# Fitting a minibinder to the lactococcin A immunity protein

Our target is the lactococcin A immunity protein from Ligilactobacillus acidipiscis, and our binder is an 84-residue design with three helices. Nothing here is measured: every structure and outcome is a computed prediction.

Target sequence: MKRNKAAEDIAKDINSLLQDAITEDERTLLIAAKRRLDKKEYLPKIVGGLKGDLTPLATGRKLSPQVSKFYLKLLNSKYSDKGLGRGLFAVWGNSF

Starting design: QQELSEVVRAFQTLFELFIQFFEENAKKEEEENEEEEEEAYEAFQALYREIISEAKKRGNEELAQRIKRIYERAMRFYERRKQQ

A model of the two together, with the target as the first chain:
Amino acid sequence: MKRNKAAEDIAKDINSLLQDAITEDERTLLIAAKRRLDKKEYLPKIVGGLKGDLTPLATGRKLSPQVSKFYLKLLNSKYSDKGLGRGLFAVWGNSF
Amino acid sequence: QQELSEVVRAFQTLFELFIQFFEENAKKEEEENEEEEEEAYEAFQALYREIISEAKKRGNEELAQRIKRIYERAMRFYERRKQQ
């Protein structure tokens, strides 16, 4: 039940972002995530992948304001299984 | 001329996005902003806890201290915002 509501929240946010003026890089990543949500794939895996894909854009200051807000929301632990998750660890794992 | 690790630079940049988010919300003056601000702060805290845990597992105390200092600035910023 909690995961179904969280998945609906994220899908709603993605749909809204796809109707907004966002960059092509952001659009590509969000479309891919939306397809996985529509297939009911495991939410923490989808969120982990999104976090990993968006983090280089965030740290490079390339995120639009509205996607930045969404990205900060994804960092909430309620969307992940445990720890940094696969996505962020893939980006930062060698830097610790 | 100290080199910052990628994790410290990234966390500092995310702290700046966090600040920018609150500055934009101040312009809107809407009731929904408080809930969104709380969610953003909770997300930043969660990231902090994960980074600190990993740094300590690797024995990188210098990284942990640098991340902690950035996080304390975020805590002070958020507390000031809540007092308004």

The binder's first helix runs from target W92, S95 and F96, past T59 and Y71, to K69. Its second helix forms a salt bridge with target K69, then crosses L75, N76 and the G83–L84 loop to reach F96, where the third helix also makes contact. Each step modifies the best design so far, the incumbent.

## Step 1: L63->Y

Problem: Does the L63->Y variant gain or lose affinity?

Solution: It loses predicted affinity, so the starting design stays. Binder L63, in helix 3, rests against target F96. With tyrosine, no reliable bound arrangement emerges. The larger, more polar ring may fit poorly there.

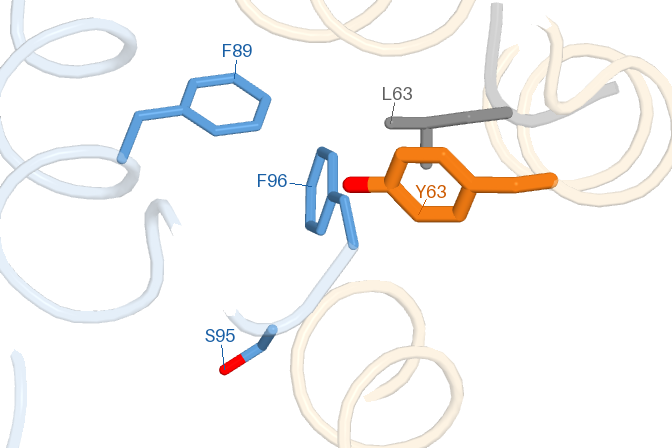
L63->Y near target F89, S95 and F96, with the old side chain gray, the new one orange and target residues blue. These views use one predicted model apiece and draw its polar contacts as dashes; the description keeps to bonds found in a majority of the models.

## Step 2: A43->G

Problem: Would A43->G help or hurt the interaction?

Solution: It is predicted to help greatly, and the variant becomes the incumbent. In helix 2, alanine presses against target L75 and N76, whereas glycine only grazes them and L72. Glycine usually costs helix stability, but removing the methyl group may let this helix settle better against the target.

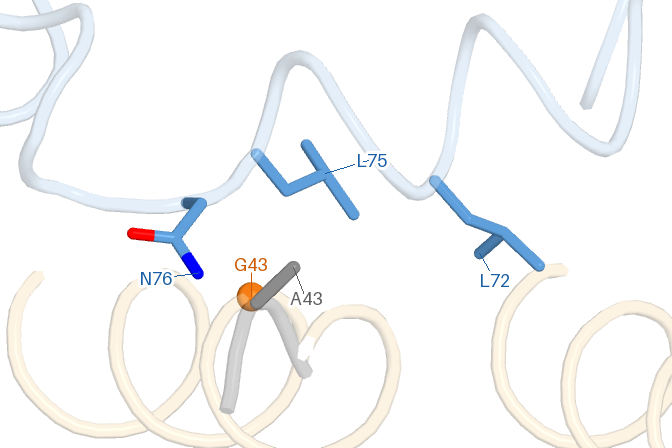
A43->G beside target L72, L75 and N76.

## Step 3: E50->P

Problem: Were the binder to carry E50->P, how would it fare?

Solution: Likely far worse than the incumbent, which stays. Proline keeps glutamate's packing against target G83 and L84 but loses its hydrogen bond to the G83 backbone. It probably also distorts helix 2, since proline lacks the backbone hydrogen that a helix relies on.

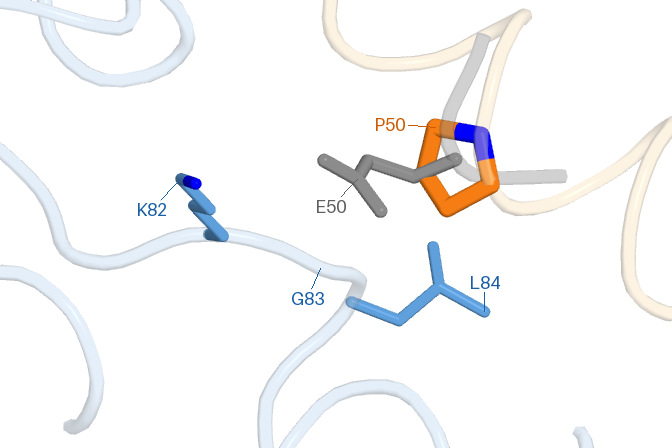
E50->P beside target K82, G83 and L84.

## Step 4: E16->S, F21->L, E35->R, A46->S

Problem: Verdict on E16->S, F21->L, E35->R and A46->S?

Solution: Beneficial in the prediction, and all four carry forward. In helix 2, A46 only skims the target, while S46 nestles against target N76 and S77 and hydrogen-bonds to the S77 backbone. In helix 1, S16 trades a salt bridge with target R61 for a hydrogen bond, and L21 keeps target K69 but releases L72. Position 35 has no lasting contact either way. The S46 bond is a plausible contributor, though its effect is not isolated.

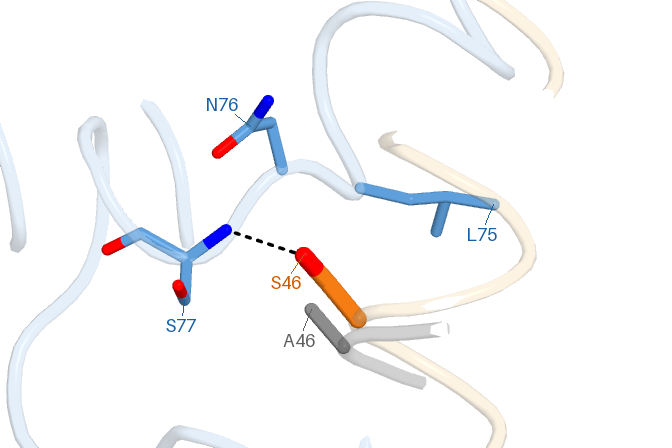
A46->S beside target L75, N76 and S77.

## Step 5: A55->R

Problem: Does A55->R raise or lower affinity?

Solution: Predicted affinity falls sharply, so alanine stays. This helix 2 residue brushes target F96, whereas arginine finds no stable partner. The binder shifts, its E6 losing target W92 and S95 and its V7 losing S95. Perhaps a long, charged side chain cannot fit without displacing the binder.

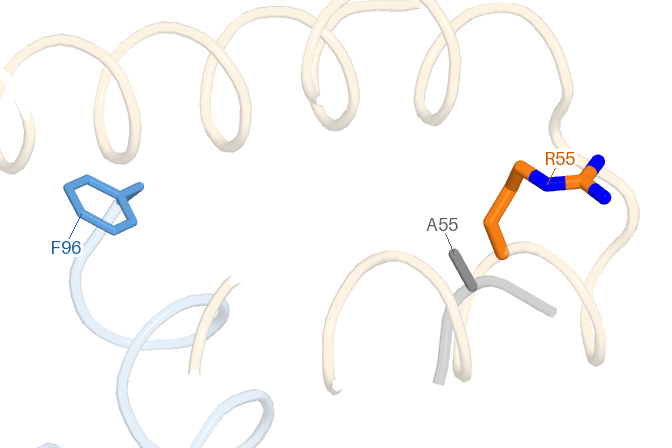
A55->R near target F96.

## Step 6: E6->M, A10->Q, L14->A, E50->R

Problem: Would E6->M, A10->Q, L14->A and E50->R help or hurt?

Solution: They hurt in the model and are dropped. In helix 1, M6 loses the hydrogen bond to target S95, both M6 and Q10 lose target W92, and A14 gives up target Y71. R50 leaves the target's G83–L84 loop and lies near its K51, a like charge. The shifted binder gains packing through T13 and L17, apparently too little to compensate.

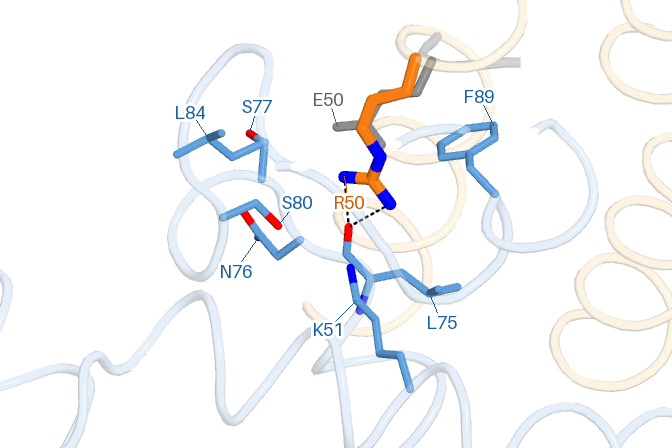
E50->R with target residues including K51, S77, S80 and L84.

## Step 7: L21->Q, E42->D, E50->F, N60->L

Problem: How would a binder carrying L21->Q, E42->D, E50->F and N60->L fare?

Solution: Likely far worse, so the incumbent holds. Q21 still meets target K69, and D42 still grazes target N76. F50 swaps target G83 and L84 for L88 and F89, while L60, in a binder loop, packs more fully against target F96. However, the binder moves and loses its hydrogen bonds to target S95 and R61. The added hydrophobic contact may come at the expense of the overall fit.

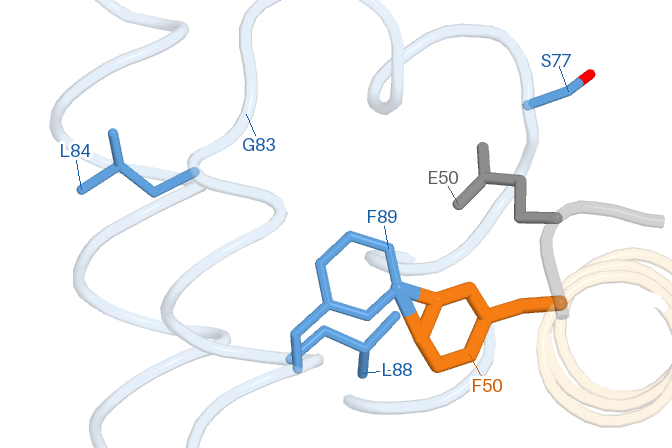
E50->F among target G83, L84, L88 and F89.

## Step 8: E42->L, L47->F, E50->L, R58->Y

Problem: Verdict on E42->L, L47->F, E50->L and R58->Y?

Solution: Strongly detrimental by prediction, and none is kept. In the incumbent's helix 2, E42 skims target N76, L47 sits against target L75 and W92, E50 meets the target's G83–L84 loop, and R58 hydrogen-bonds to the target's G93 backbone. The variant cannot be placed reliably, so crowding and loss of that bond are only possible causes.

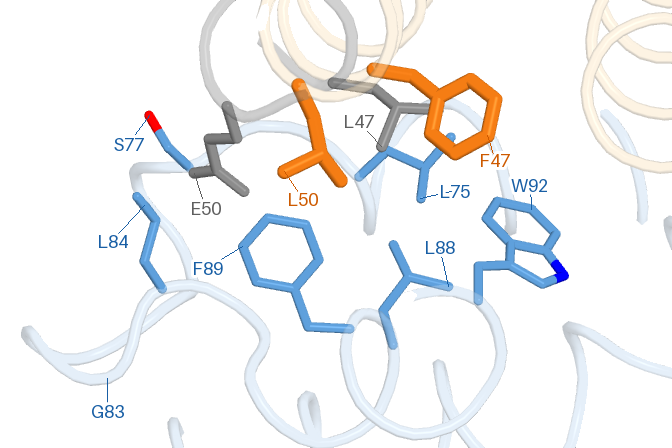
L47->F and E50->L near target L75, G83, L84 and W92.

## Step 9: S16->W, S46->I, I51->V, E54->Y

Problem: Is affinity gained or lost with S16->W, S46->I, I51->V and E54->Y?

Solution: A large loss is predicted, and the incumbent stands. Its two serines hydrogen-bond to target R61 and S77, while its I51 and E54 lean on target F96. The variant has no trustworthy placement to inspect, although an isoleucine side chain could not reproduce serine's bond to target S77.

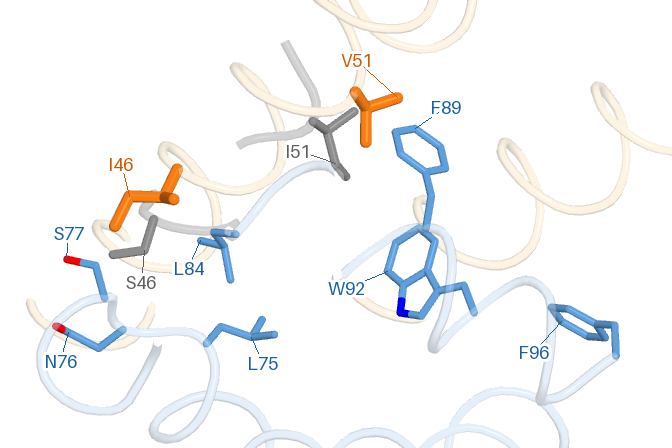
S46->I and I51->V near target N76, S77, W92 and F96.

## Step 10: E6->S, L47->Y, A55->I, R58->Y

Problem: Would E6->S, L47->Y, A55->I and R58->Y help or hurt?

Solution: They are expected to hurt badly and are discarded. S6 keeps target W92 but loses the S95 hydrogen bond, and Y47 exchanges target W92 for G85. I55 loses touch with target F96, while Y58 only skims it and forfeits the bond to target G93. The binder shifts, suggesting a loosened hold on the target's C-terminal end.

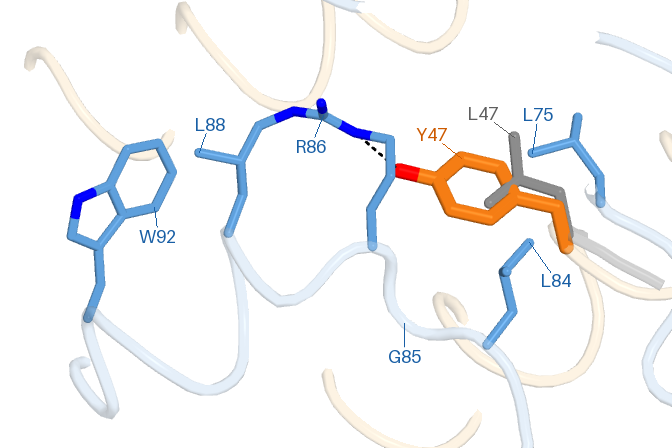
L47->Y among target L75, G85, L88 and W92.

## Step 11: L14->A, F18->L, S53->A, E61->R

Problem: Were the binder to carry L14->A, F18->L, S53->A and E61->R, how would it compare?

Solution: Likely better, making it the new incumbent. A14 gives up target Y71, but L18 packs against target L72, which phenylalanine only brushes. Binder L17 gains target Y71 and L72, and binder T13 gains target A58, although the hydrogen bonds to target S95 and R61 disappear. Binder positions 53 and 61 have no stable contact before or after.

Smaller side chains may let helix 1 bed down differently. Yet L14->A also appears in the losing step 6, so it cannot simply take the credit.

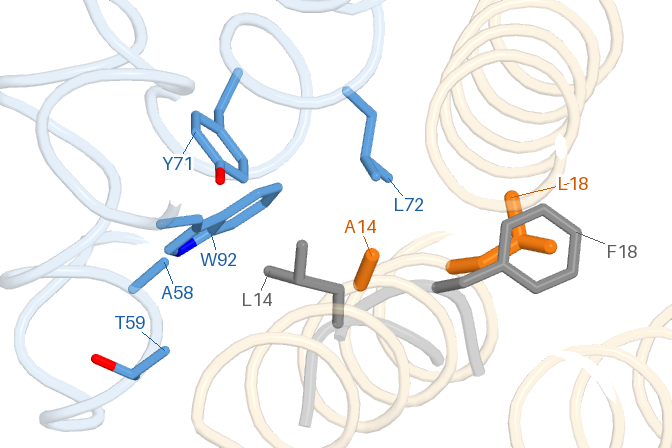
L14->A and F18->L near target A58, T59, Y71 and L72.

## Step 12: E37->L

Problem: Verdict on E37->L?

Solution: Highly detrimental in the model, so glutamate stays. Neither side chain at this helix 2 position steadily touches the target. Elsewhere, binder T13 loses target T59 and binder L17 loses target L72, while binder E54 gains target F89. Direct contacts do not explain so large an effect.

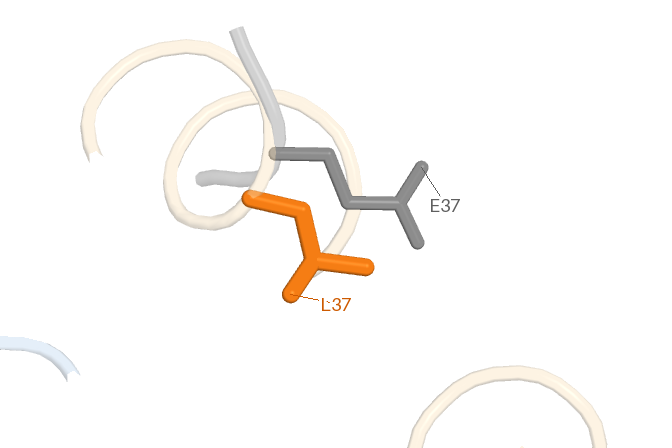
E37->L, with no target residue close enough to draw.

## Step 13: S5->Q, T13->L, L18->I, S46->T

Problem: Do S5->Q, T13->L, L18->I and S46->T raise or lower affinity?

Solution: Computed affinity drops steeply, and all are set aside. In the incumbent, S5 grazes target S95, T13 fits against target A58 and T59, L18 meets target L72, and S46 bonds to target S77. No dependable complex emerges for the variant. Extra bulk or branching near the backbone may disturb these sites, but the cause is unresolved.

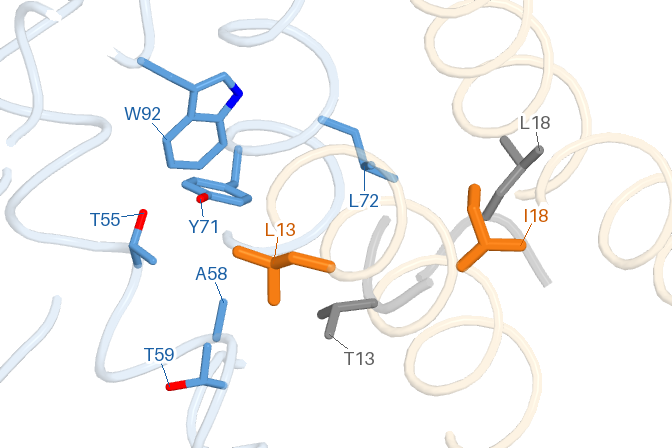
T13->L and L18->I near target A58, T59, Y71 and L72.

## Step 14: T13->V, Q20->R, E36->P, E50->R

Problem: Would T13->V, Q20->R, E36->P and E50->R help or hurt?

Solution: They are predicted to hurt severely, leaving the incumbent in place. V13 preserves packing with target A58 and T59, but P36 loses the salt bridge to target K69. R20 lies near target R61, and R50 near target K51, so charge repulsion may outweigh R50's new hydrogen bond to target S80. The binder also shifts, breaking the bond from its R58 to target G93.

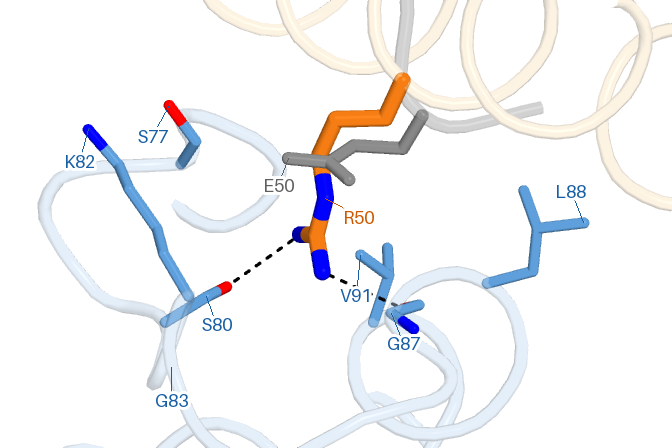
E50->R near target S77, S80, K82 and G83.

## Step 15: E6->D, L18->F, G43->N, S46->V

Problem: How would the binder fare with E6->D, L18->F, G43->N and S46->V?

Solution: Likely far worse, so nothing carries forward. Binder E6 only brushes the target's last helix, L18 rests on target L72, and G43 and S46 face the target's L75–S77 stretch. The variant's position is too uncertain to read contacts from. Asparagine may crowd the space glycine leaves, and valine lacks serine's hydrogen-bonding hydroxyl.

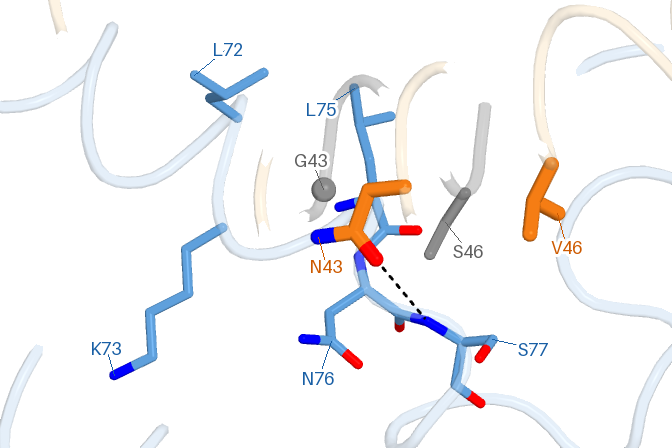
G43->N and S46->V beside target L72, L75, N76 and S77.

## Step 16: N60->S

Problem: Verdict on N60->S?

Solution: Detrimental by prediction, so asparagine remains. From the loop between helices 2 and 3, N60 lightly touches target F96, while serine makes no lasting contact. Binder V7 loses target W92 and S95, and binder E50 loses target G83. New packing by binder E6 and E54 apparently does not compensate. This loop may help position the helices.

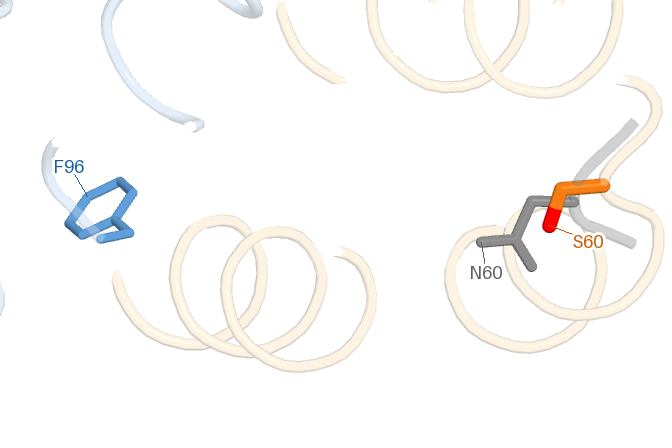
N60->S near target F96.

## The final design

The best design is the incumbent from step 11. It carries L14->A, E16->S, F18->L, F21->L, E35->R, A43->G, A46->S, S53->A and E61->R. It is predicted to be far better than the start, and its interface is modelled with confidence.

Final sequence: QQELSEVVRAFQTAFSLLIQLFEENAKKEEEENEREEEEAYEGFQSLYREIIAEAKKRGNRELAQRIKRIYERAMRFYERRKQQ

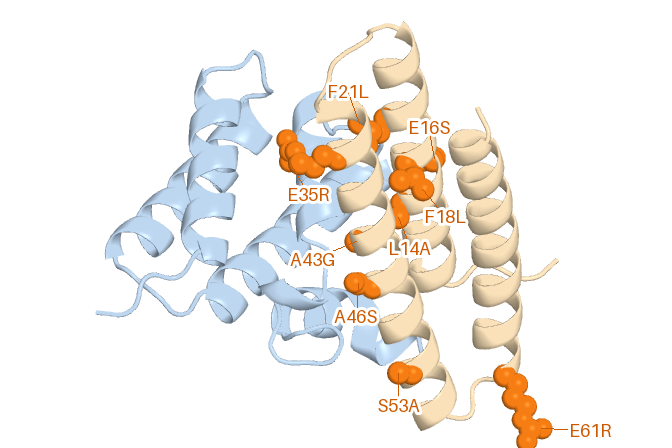
The final complex, with the target pale blue, the binder pale orange and side chains that differ from the start as orange spheres.

## What this target wants

The predictions favor hydrophobic packing around target W92 and F96, supplied by binder V7, A10, L47, I51 and L63. Binder E54 and R58 also flank that phenylalanine, with the arginine bonding to the target's G93 backbone.

Along helix 1, they favor modestly sized side chains: T13 against target A58 and T59, and leucines at 17, 18 and 21 over the target's S68–L72 stretch. Along helix 2, the clearest lesson is glycine at 43, the only gain traced to a single replacement. The best model also has a small hydrogen-bonding serine at 46, a glutamate at 36 paired with target K69, and a glutamate at 50 against the target's G83–L84 loop.

The predictions argue against proline at binder position 50, arginine at 55 and tyrosine at 63. Grouped replacements suggest, less firmly, avoiding positive charges near target K51 and R61, branched side chains at binder position 46, and aromatic rings at 47 and 58. They also favor keeping binder E37 and N60: a residue with little or no target contact is not necessarily free to change.